A tyrosine on an exposed β-strand marks the site considered here on ferrous iron transport protein A from Calditrichota. All structures and changes in binding described below are computational predictions, not experimental observations.

Target sequence: METRKRLTELLPGDQAIISKIEFADGETVRLRDLGLNEGIPVRVVRYAPLGDPIEIKFRGFYLSMRKAIARHVLVAESEKAADEVTAL

Starting minibinder sequence: GKVKIVKVKDEDGDTATAIIEYDKDGKPLVLLLRPENSPEMEFDDEYIEAILNGEAEEYEVVQ

Backbone model:
Amino acid sequence: METRKRLTELLPGDQAIISKIEFADGETVRLRDLGLNEGIPVRVVRYAPLGDPIEIKFRGFYLSMRKAIARHVLVAESEKAADEVTAL
Amino acid sequence: GKVKIVKVKDEDGDTATAIIEYDKDGKPLVLLLRPENSPEMEFDDEYIEAILNGEAEEYEVVQ
Repeated sequence: METRKRLTELLPGDQAIISKIEFADGETVRLRDLGLNEGIPVRVVRYAPLGDPIEIKFRGFYLSMRKAIARHVLVAESEKAADEVTAL
Repeated sequence: GKVKIVKVKDEDGDTATAIIEYDKDGKPLVLLLRPENSPEMEFDDEYIEAILNGEAEEYEVVQ
């Protein structure tokens, strides 16, 4: 059993490590080209007032994306992920 | 999807690079904001919408 959550299940202020990005062929390239990859720590900054899009911070960048995209990003909240998040 | 890169400036003169990826219908899917000279530059919902609508102050357009 995996302890992974979808990025859209996090609350503002939560921190996590990207564990997997599951997109159909061709769509994952854009996020990876922007530097969003497995092992990268992220912090949820906010959701827009209607709950979509979600804004996260990673590597000094801000990324706003629709929930339809963000739900394909899996994150880890395990004890291992917590240790790595302290570097944010 | 199609990608647009613009450089934007806020009221304080702080600059950022905005990278916008659109879906096949031409709607914005993601917006990446890379602050250039102020790591504390903030992007609230109104500013993000202004960037997406082309209403933010731009000082260099790449495509």

The binder's third strand pairs with the target's strand: binder Leu29, Leu31 and Leu33 form backbone hydrogen bonds with target Arg66, Ser64 and that tyrosine, Tyr62, respectively. Binder Val30 and Leu32 meet hydrophobic side chains, while binder Glu21 forms a salt bridge with Arg30 on a target helix. Each trial is compared with the parent sequence, the best design up to that point, and replacements are carried forward only where stated.

## Trial 1: K27E

K27E leaves predicted affinity about the same. Neither lysine nor glutamate at this binder loop position makes lasting contact with the target, which probably explains why the charge can be reversed.

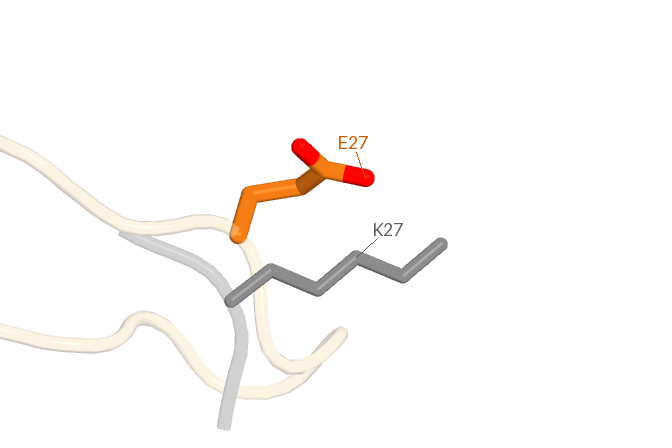
K27E, with the old binder laid onto the new pose and no target residue near enough to draw; close-ups show old side chains in gray, new ones in orange and target residues in blue. These views use one predicted model apiece and draw its polar contacts as dashes; the discussion ignores those that don't recur across predictions.

## Trial 2: P28E

With P28E, the binder is predicted to bind about as tightly as before. Like proline, the loop glutamate only grazes target Arg66 and forms no salt bridge with it. Binder Asp23 also comes near the like-charged target Glu27.

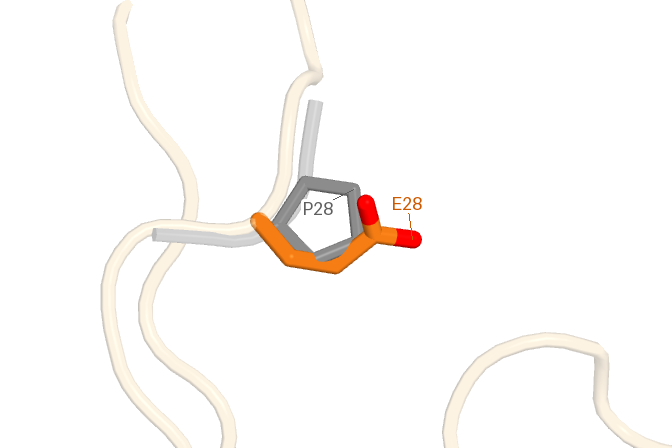
P28E, with no target residue close enough to be drawn.

## Trial 3: L33K

Predicted affinity is essentially unchanged by L33K. The pose shifts, and this third-strand position trades its backbone hydrogen bond with target Tyr62 for packing against target Phe61. The backbone bond to target Ser64 passes from binder Leu31 to Leu32, which loses its aromatic partners, while binder Arg34 gains a salt bridge with target Glu55. Gains and losses appear to cancel.

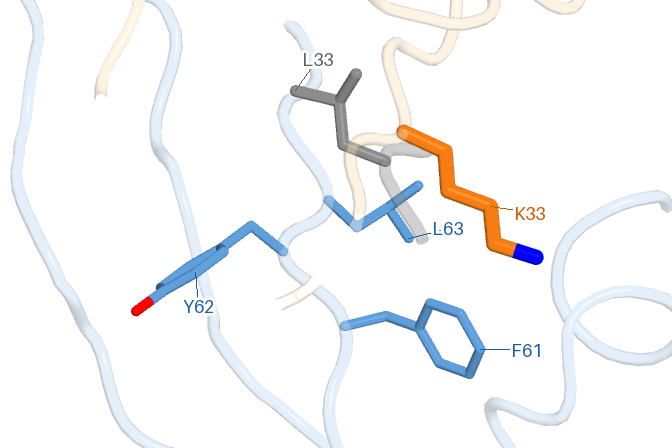
L33K, shown with target Phe61, Tyr62 and Leu63.

## Trial 4: L32P

The L32P variant is predicted to bind far more weakly. In the parent sequence, Leu32 projects from the third strand into target Leu34, Phe58, Phe61 and Leu63; with proline, no reliable bound arrangement emerges. Proline has less reach, lacks an amide hydrogen and restricts the backbone, so it plausibly disrupts both packing and strand geometry.

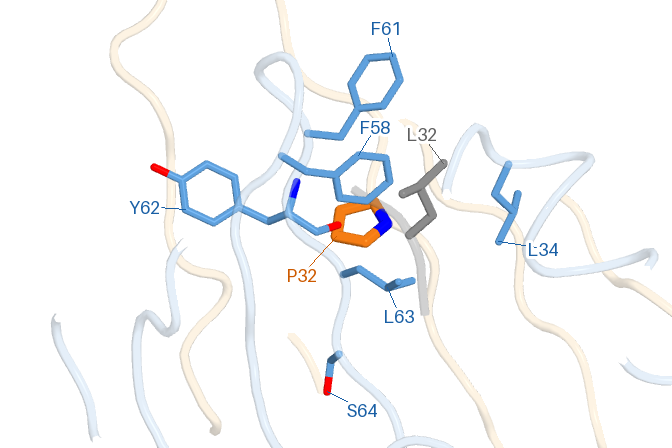
L32P laid onto the earlier design's pose, with target Leu34, Phe58, Phe61, Tyr62, Leu63 and Ser64.

## Trial 5: P35I and M41L

Together, P35I and M41L lower predicted affinity. Binder Pro35, in the third strand, rests against target Tyr62, and Met41 brushes the same residue from a binder loop. Neither replacement maintains contact. Reduced packing around the tyrosine is a likely cost, evidently not repaid by a new contact between binder Asp45 and target Arg46.

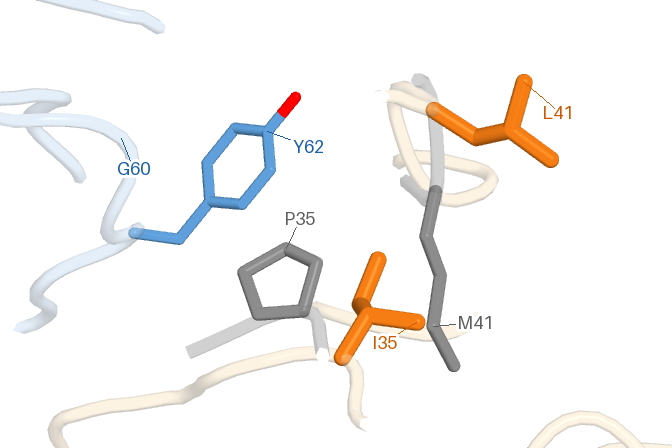
P35I and M41L, with target Gly60 and Tyr62.

## Trial 6: V3D, P28D, R34Y and I48S

Predicted affinity is much lower with V3D, P28D, R34Y and I48S. Beforehand, binder Val3 lies against target Arg30 and binder Arg34 against target Phe61, while the other edited positions make only glancing contact. The variant cannot be placed on the target with confidence. Making the first-strand valine and helical isoleucine polar may weaken packing or the fold itself, but no single replacement can be blamed.

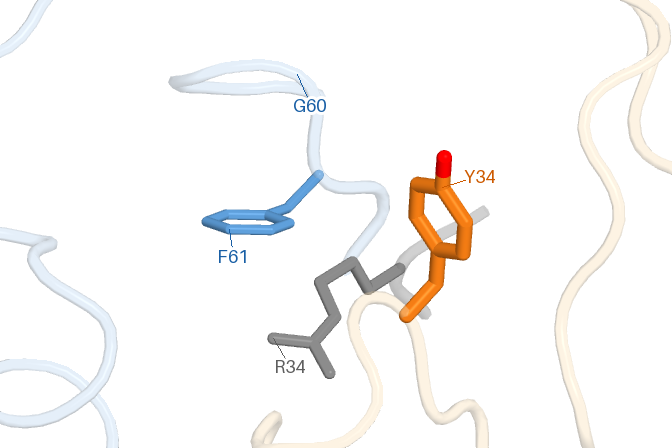
R34Y, with target Gly60 and Phe61.

## Trial 7: V30W, D44S, Y47F and I48V

The combination of V30W, D44S, Y47F and I48V is predicted to bind more tightly and becomes the parent sequence. On the binder's third strand, Val30 reaches only target Leu63, whereas Trp30 also meets target Arg30, Leu31, Leu34 and Met65, spanning helix and strand. The other replacements, in or just before the binder's helix, have little or no target contact.

The broad indole ring, well suited to a wide nonpolar surface, is a plausible contributor, although it is not tested alone. A binder loop also engages: Pro39 and Glu40 make polar contacts with target Lys57, and Glu42 settles against target Tyr62.

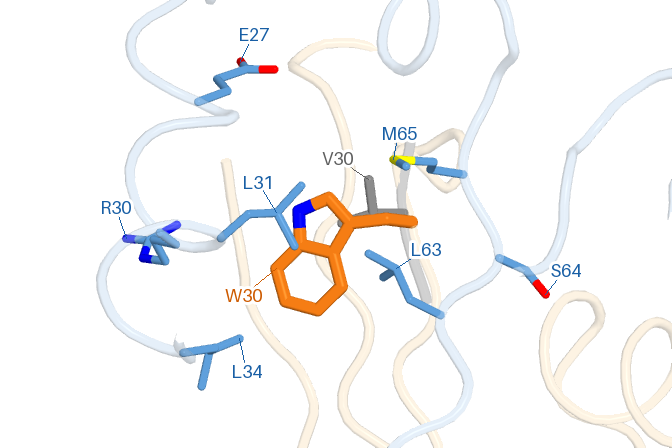
V30W, with target Glu27, Arg30, Leu31, Leu34, Leu63, Ser64 and Met65.

## Trial 8: V3I, E21F, L31A and R34E

A large drop in predicted affinity follows V3I, E21F, L31A and R34E. On the binder's second strand, Phe21 lies against target Glu27 and cannot reproduce the salt bridge to target Arg30. The other edited positions keep their partners, but binder Asp23 loses a salt bridge to target Arg66, and binder Pro39 its hydrogen bond to target Lys57. These polar losses may account for part of the drop.

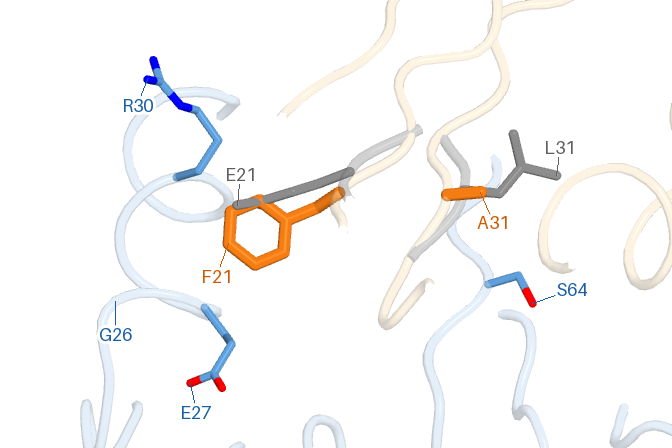
L31A and E21F, with target Gly26, Glu27, Arg30 and Ser64.

## Trial 9: E58V

E58V raises predicted affinity and is carried forward. Neither residue at this binder loop position holds a contact with the target. Binder Glu21 gains packing against target Arg30, but the contacts do not explain how the replacement helps.

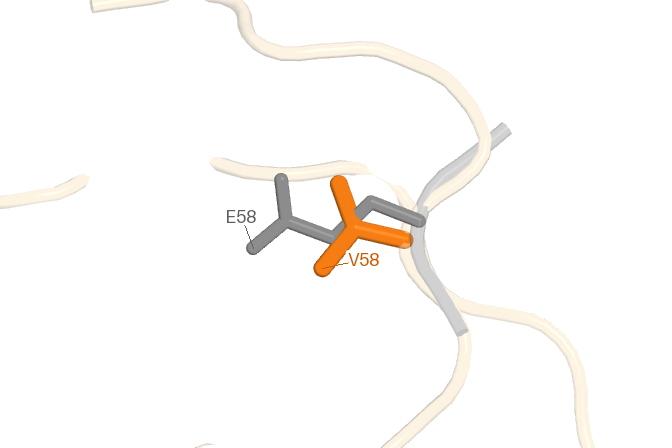
E58V, with no target residue near enough to be shown.

## Trial 10: R34H and F43Y

With R34H and F43Y, the binder is predicted to bind more weakly. Its strand residue His34 still meets target Phe61, and its loop residue Tyr43 keeps a backbone hydrogen bond to target Arg46 while adding contact with target Tyr62. The cost may be indirect: binder Leu32 separates from target Leu63, binder Pro35 from target Tyr62, and binder Gly1 from target Arg30.

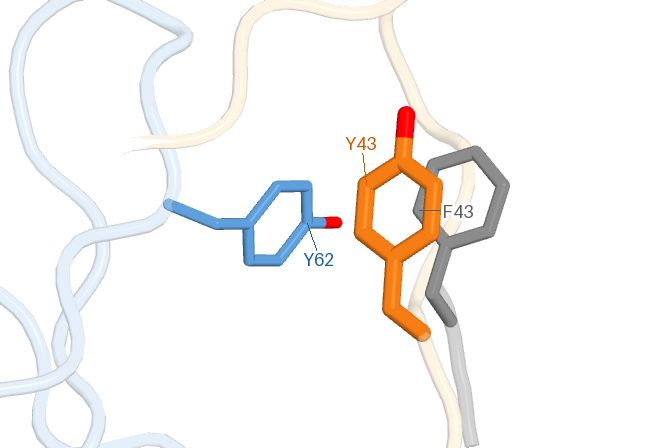
F43Y, shown with target Tyr62.

## Trial 11: L32I and P35I

L32I and P35I give a much lower predicted affinity. Binder Ile32 touches the same hydrophobic residues as leucine, while Ile35 again fails to engage target Tyr62. The salt bridge from binder Glu40 to target Lys57 also disappears. A β-branched side chain may fit the hydrophobic patch less well, but its effect cannot be separated from that of losing proline.

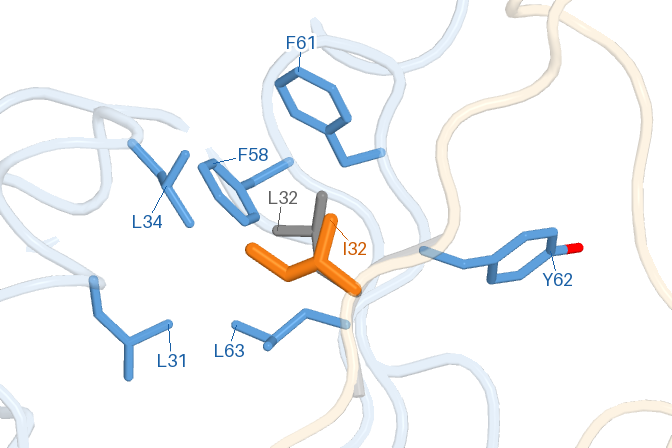
L32I, with target Leu31, Leu34, Phe58, Phe61, Tyr62 and Leu63.

## Trial 12: L32P

In the current parent sequence, L32P is again predicted to bind far more weakly. Leucine's packing against target Leu34, Phe58, Phe61 and Leu63 gives way to a complex too uncertain to interpret. The replacements adopted since trial 4 do not appear to compensate for proline in the middle of the pairing strand.

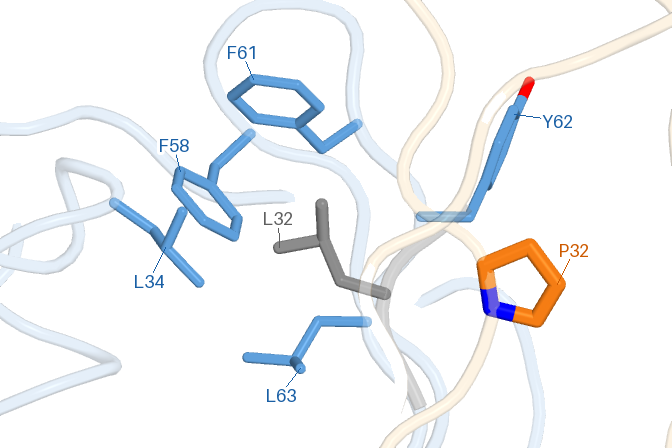
L32P laid onto the earlier design's pose, with target Leu34, Phe58, Phe61, Tyr62 and Leu63.

## Trial 13: E21D and V48A

Predicted affinity falls sharply with E21D and V48A. Binder Asp21 loses both the packing and the salt bridge that glutamate makes with target Arg30, binder Ala48 gives up faint contacts with target Glu55 and Ser64, and the pose changes. Aspartate keeps the charge but is one methylene shorter, suggesting that reach matters, although the smaller helix residue could also contribute.

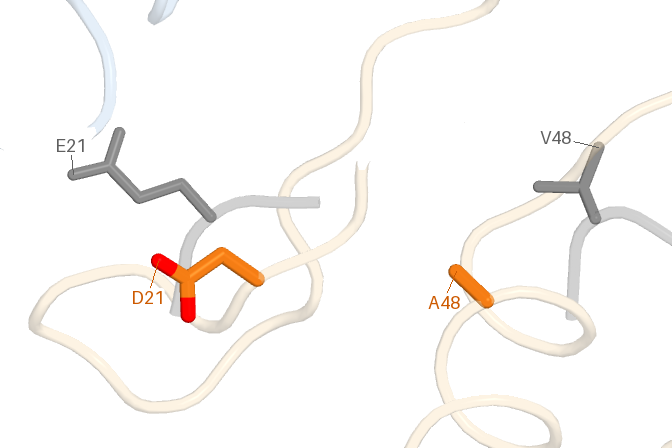
E21D and V48A, with the old binder laid onto the new pose and no target residue near enough to draw.

## Trial 14: L33Y, E42S, F43L and V48L

The variant carrying L33Y, E42S, F43L and V48L is predicted to bind more weakly. Binder Tyr33 retains strand pairing and adds a hydrogen bond to target Glu55. Binder Ser42 exchanges a salt bridge with target Arg43 for hydrogen bonds to target Arg46 and Glu55. Binder Leu43 keeps its backbone bond, and Leu48 presses against target Ser64. However, the salt bridges from binder Glu21 and Asp23 are lost, which may outweigh the additions.

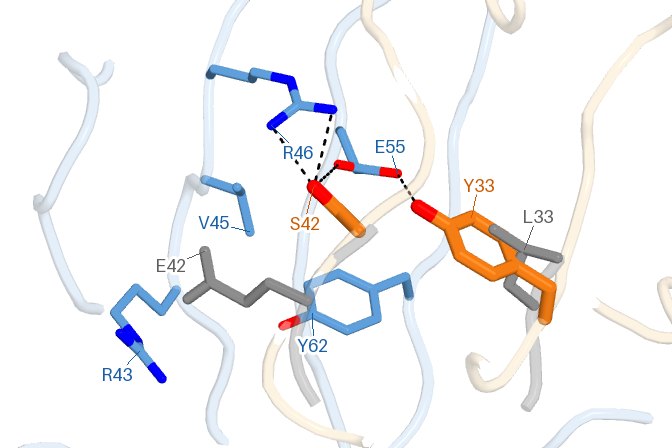
E42S and L33Y, with target Arg43, Val45, Arg46, Glu55 and Tyr62.

## Trial 15: K27N and L31F

K27N with L31F greatly lowers predicted affinity. The loop replacement removes only a marginal contact with target Arg66, and binder Phe31 keeps the backbone bond to target Ser64 while adding packing there. Elsewhere, binder Gly1, Asp23 and Pro35 lose their contacts with target Arg30, Arg66 and Tyr62, respectively. The bulkier ring may alter how the binder sits, though it is not tested alone.

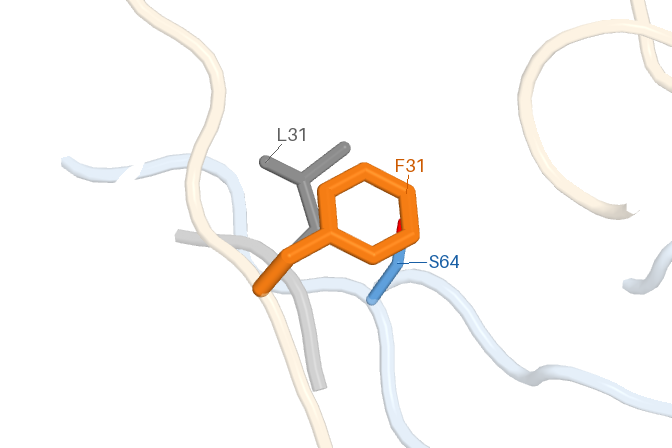
L31F, shown with target Ser64.

## Trial 16: L32Y

Predicted affinity is lower with L32Y. Binder Tyr32 still meets target Leu34 and Phe61 but no longer Phe58 or Leu63, and binder Glu21 and Pro35 lose their salt bridge and packing, respectively. A larger, flat ring with a polar tip seems to suit this hydrophobic patch less well than leucine.

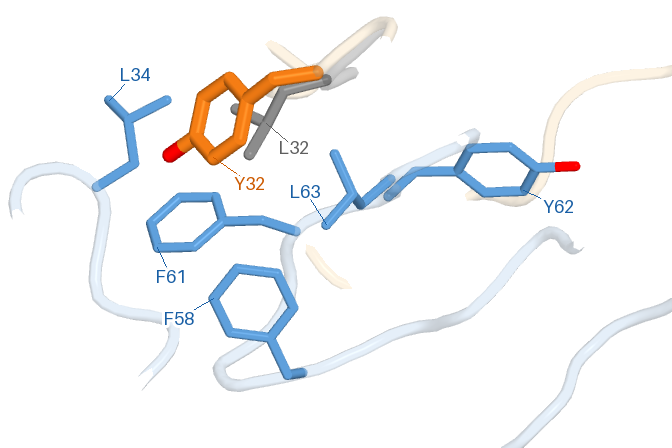
L32Y, with target Leu34, Phe58, Phe61, Tyr62 and Leu63.

## Trial 17: E40D and D45E

With E40D and D45E, the binder is predicted to bind more tightly, and both replacements enter the parent sequence. In the binder loop, Asp40 preserves the salt bridge with target Lys57 and the backbone hydrogen bond to target Tyr62, although neighboring Pro39 loses its bond to Lys57. In the binder helix, Glu45 lies against target Arg46 and Pro49, giving up a salt bridge with Arg46 but no longer sitting near target Glu55. Reduced repulsion and added packing may explain the pair's benefit.

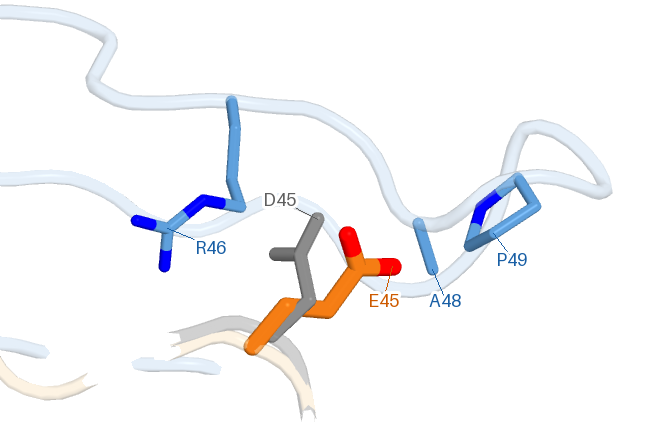
D45E, with target Arg46, Ala48 and Pro49.

## Trial 18: G1I, E21Y, D40E and E45M

G1I, E21Y, D40E and E45M together make predicted affinity much lower. Binder Ile1 loses a faint contact with target Arg30, and binder Tyr21 rests against that arginine without pairing with its charge. Binder Glu40 keeps aspartate's contacts, while Met45 meets target Arg46 and Ala48 but not Pro49. Binder Asp23 also loses its salt bridge with target Arg66, so lost charge pairing is again a plausible cause.

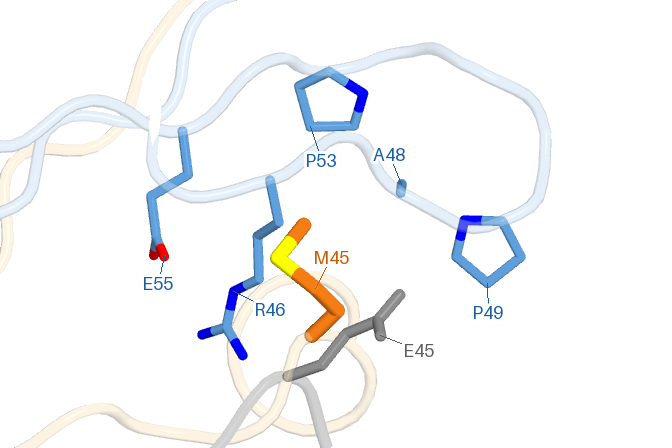
E45M, with target Arg46, Ala48, Pro49, Pro53 and Glu55.

## The resulting design

The best design comes from trial 17 and is predicted to bind far more tightly than the start. It carries V30W, E40D, D44S, D45E, Y47F, I48V and E58V.

Final sequence: GKVKIVKVKDEDGDTATAIIEYDKDGKPLWLLLRPENSPDMEFSEEFVEAILNGEAEVYEVVQ

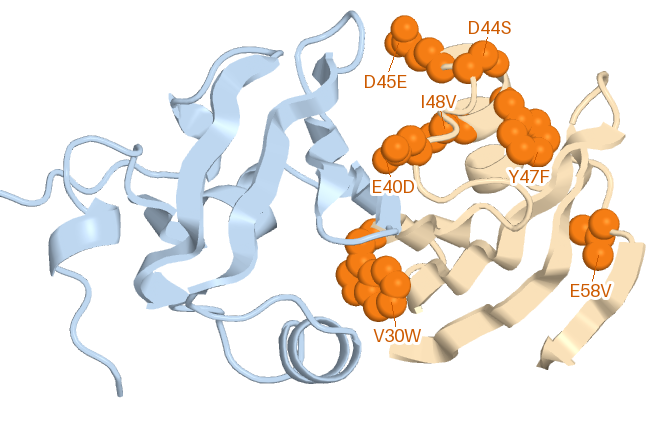
The whole final complex, with the target in pale blue, the binder in pale orange and side chains that differ from the start as orange spheres.

## What the predictions favor

The predictions favor a binder strand, positions 29 to 33, that pairs through its backbone with target Arg66, Ser64 and Tyr62 and presents hydrophobic side chains of distinct shapes. Tryptophan at binder position 30, adopted alongside other replacements, spans the target's helix and strand. Leucine at position 32 fits among target Leu34, Phe58, Phe61 and Leu63; tyrosine is disfavored there, and proline strongly so.

Around this core, the favored binder places acidic Glu21, Asp23 and Asp40 opposite target Arg30, Arg66 and Lys57. Its Pro35 and Glu42 lie against target Tyr62, and its Glu45 reaches target Arg46 and Pro49 while staying clear of Glu55.

Combined replacements suggest, less directly, avoiding a shorter or aromatic residue at binder position 21, isoleucine at 35, and alanine or phenylalanine at 31. Added contacts elsewhere do not raise predicted affinity when they come at the expense of the salt bridges to target Arg30 and Arg66 or of proline's packing against target Tyr62.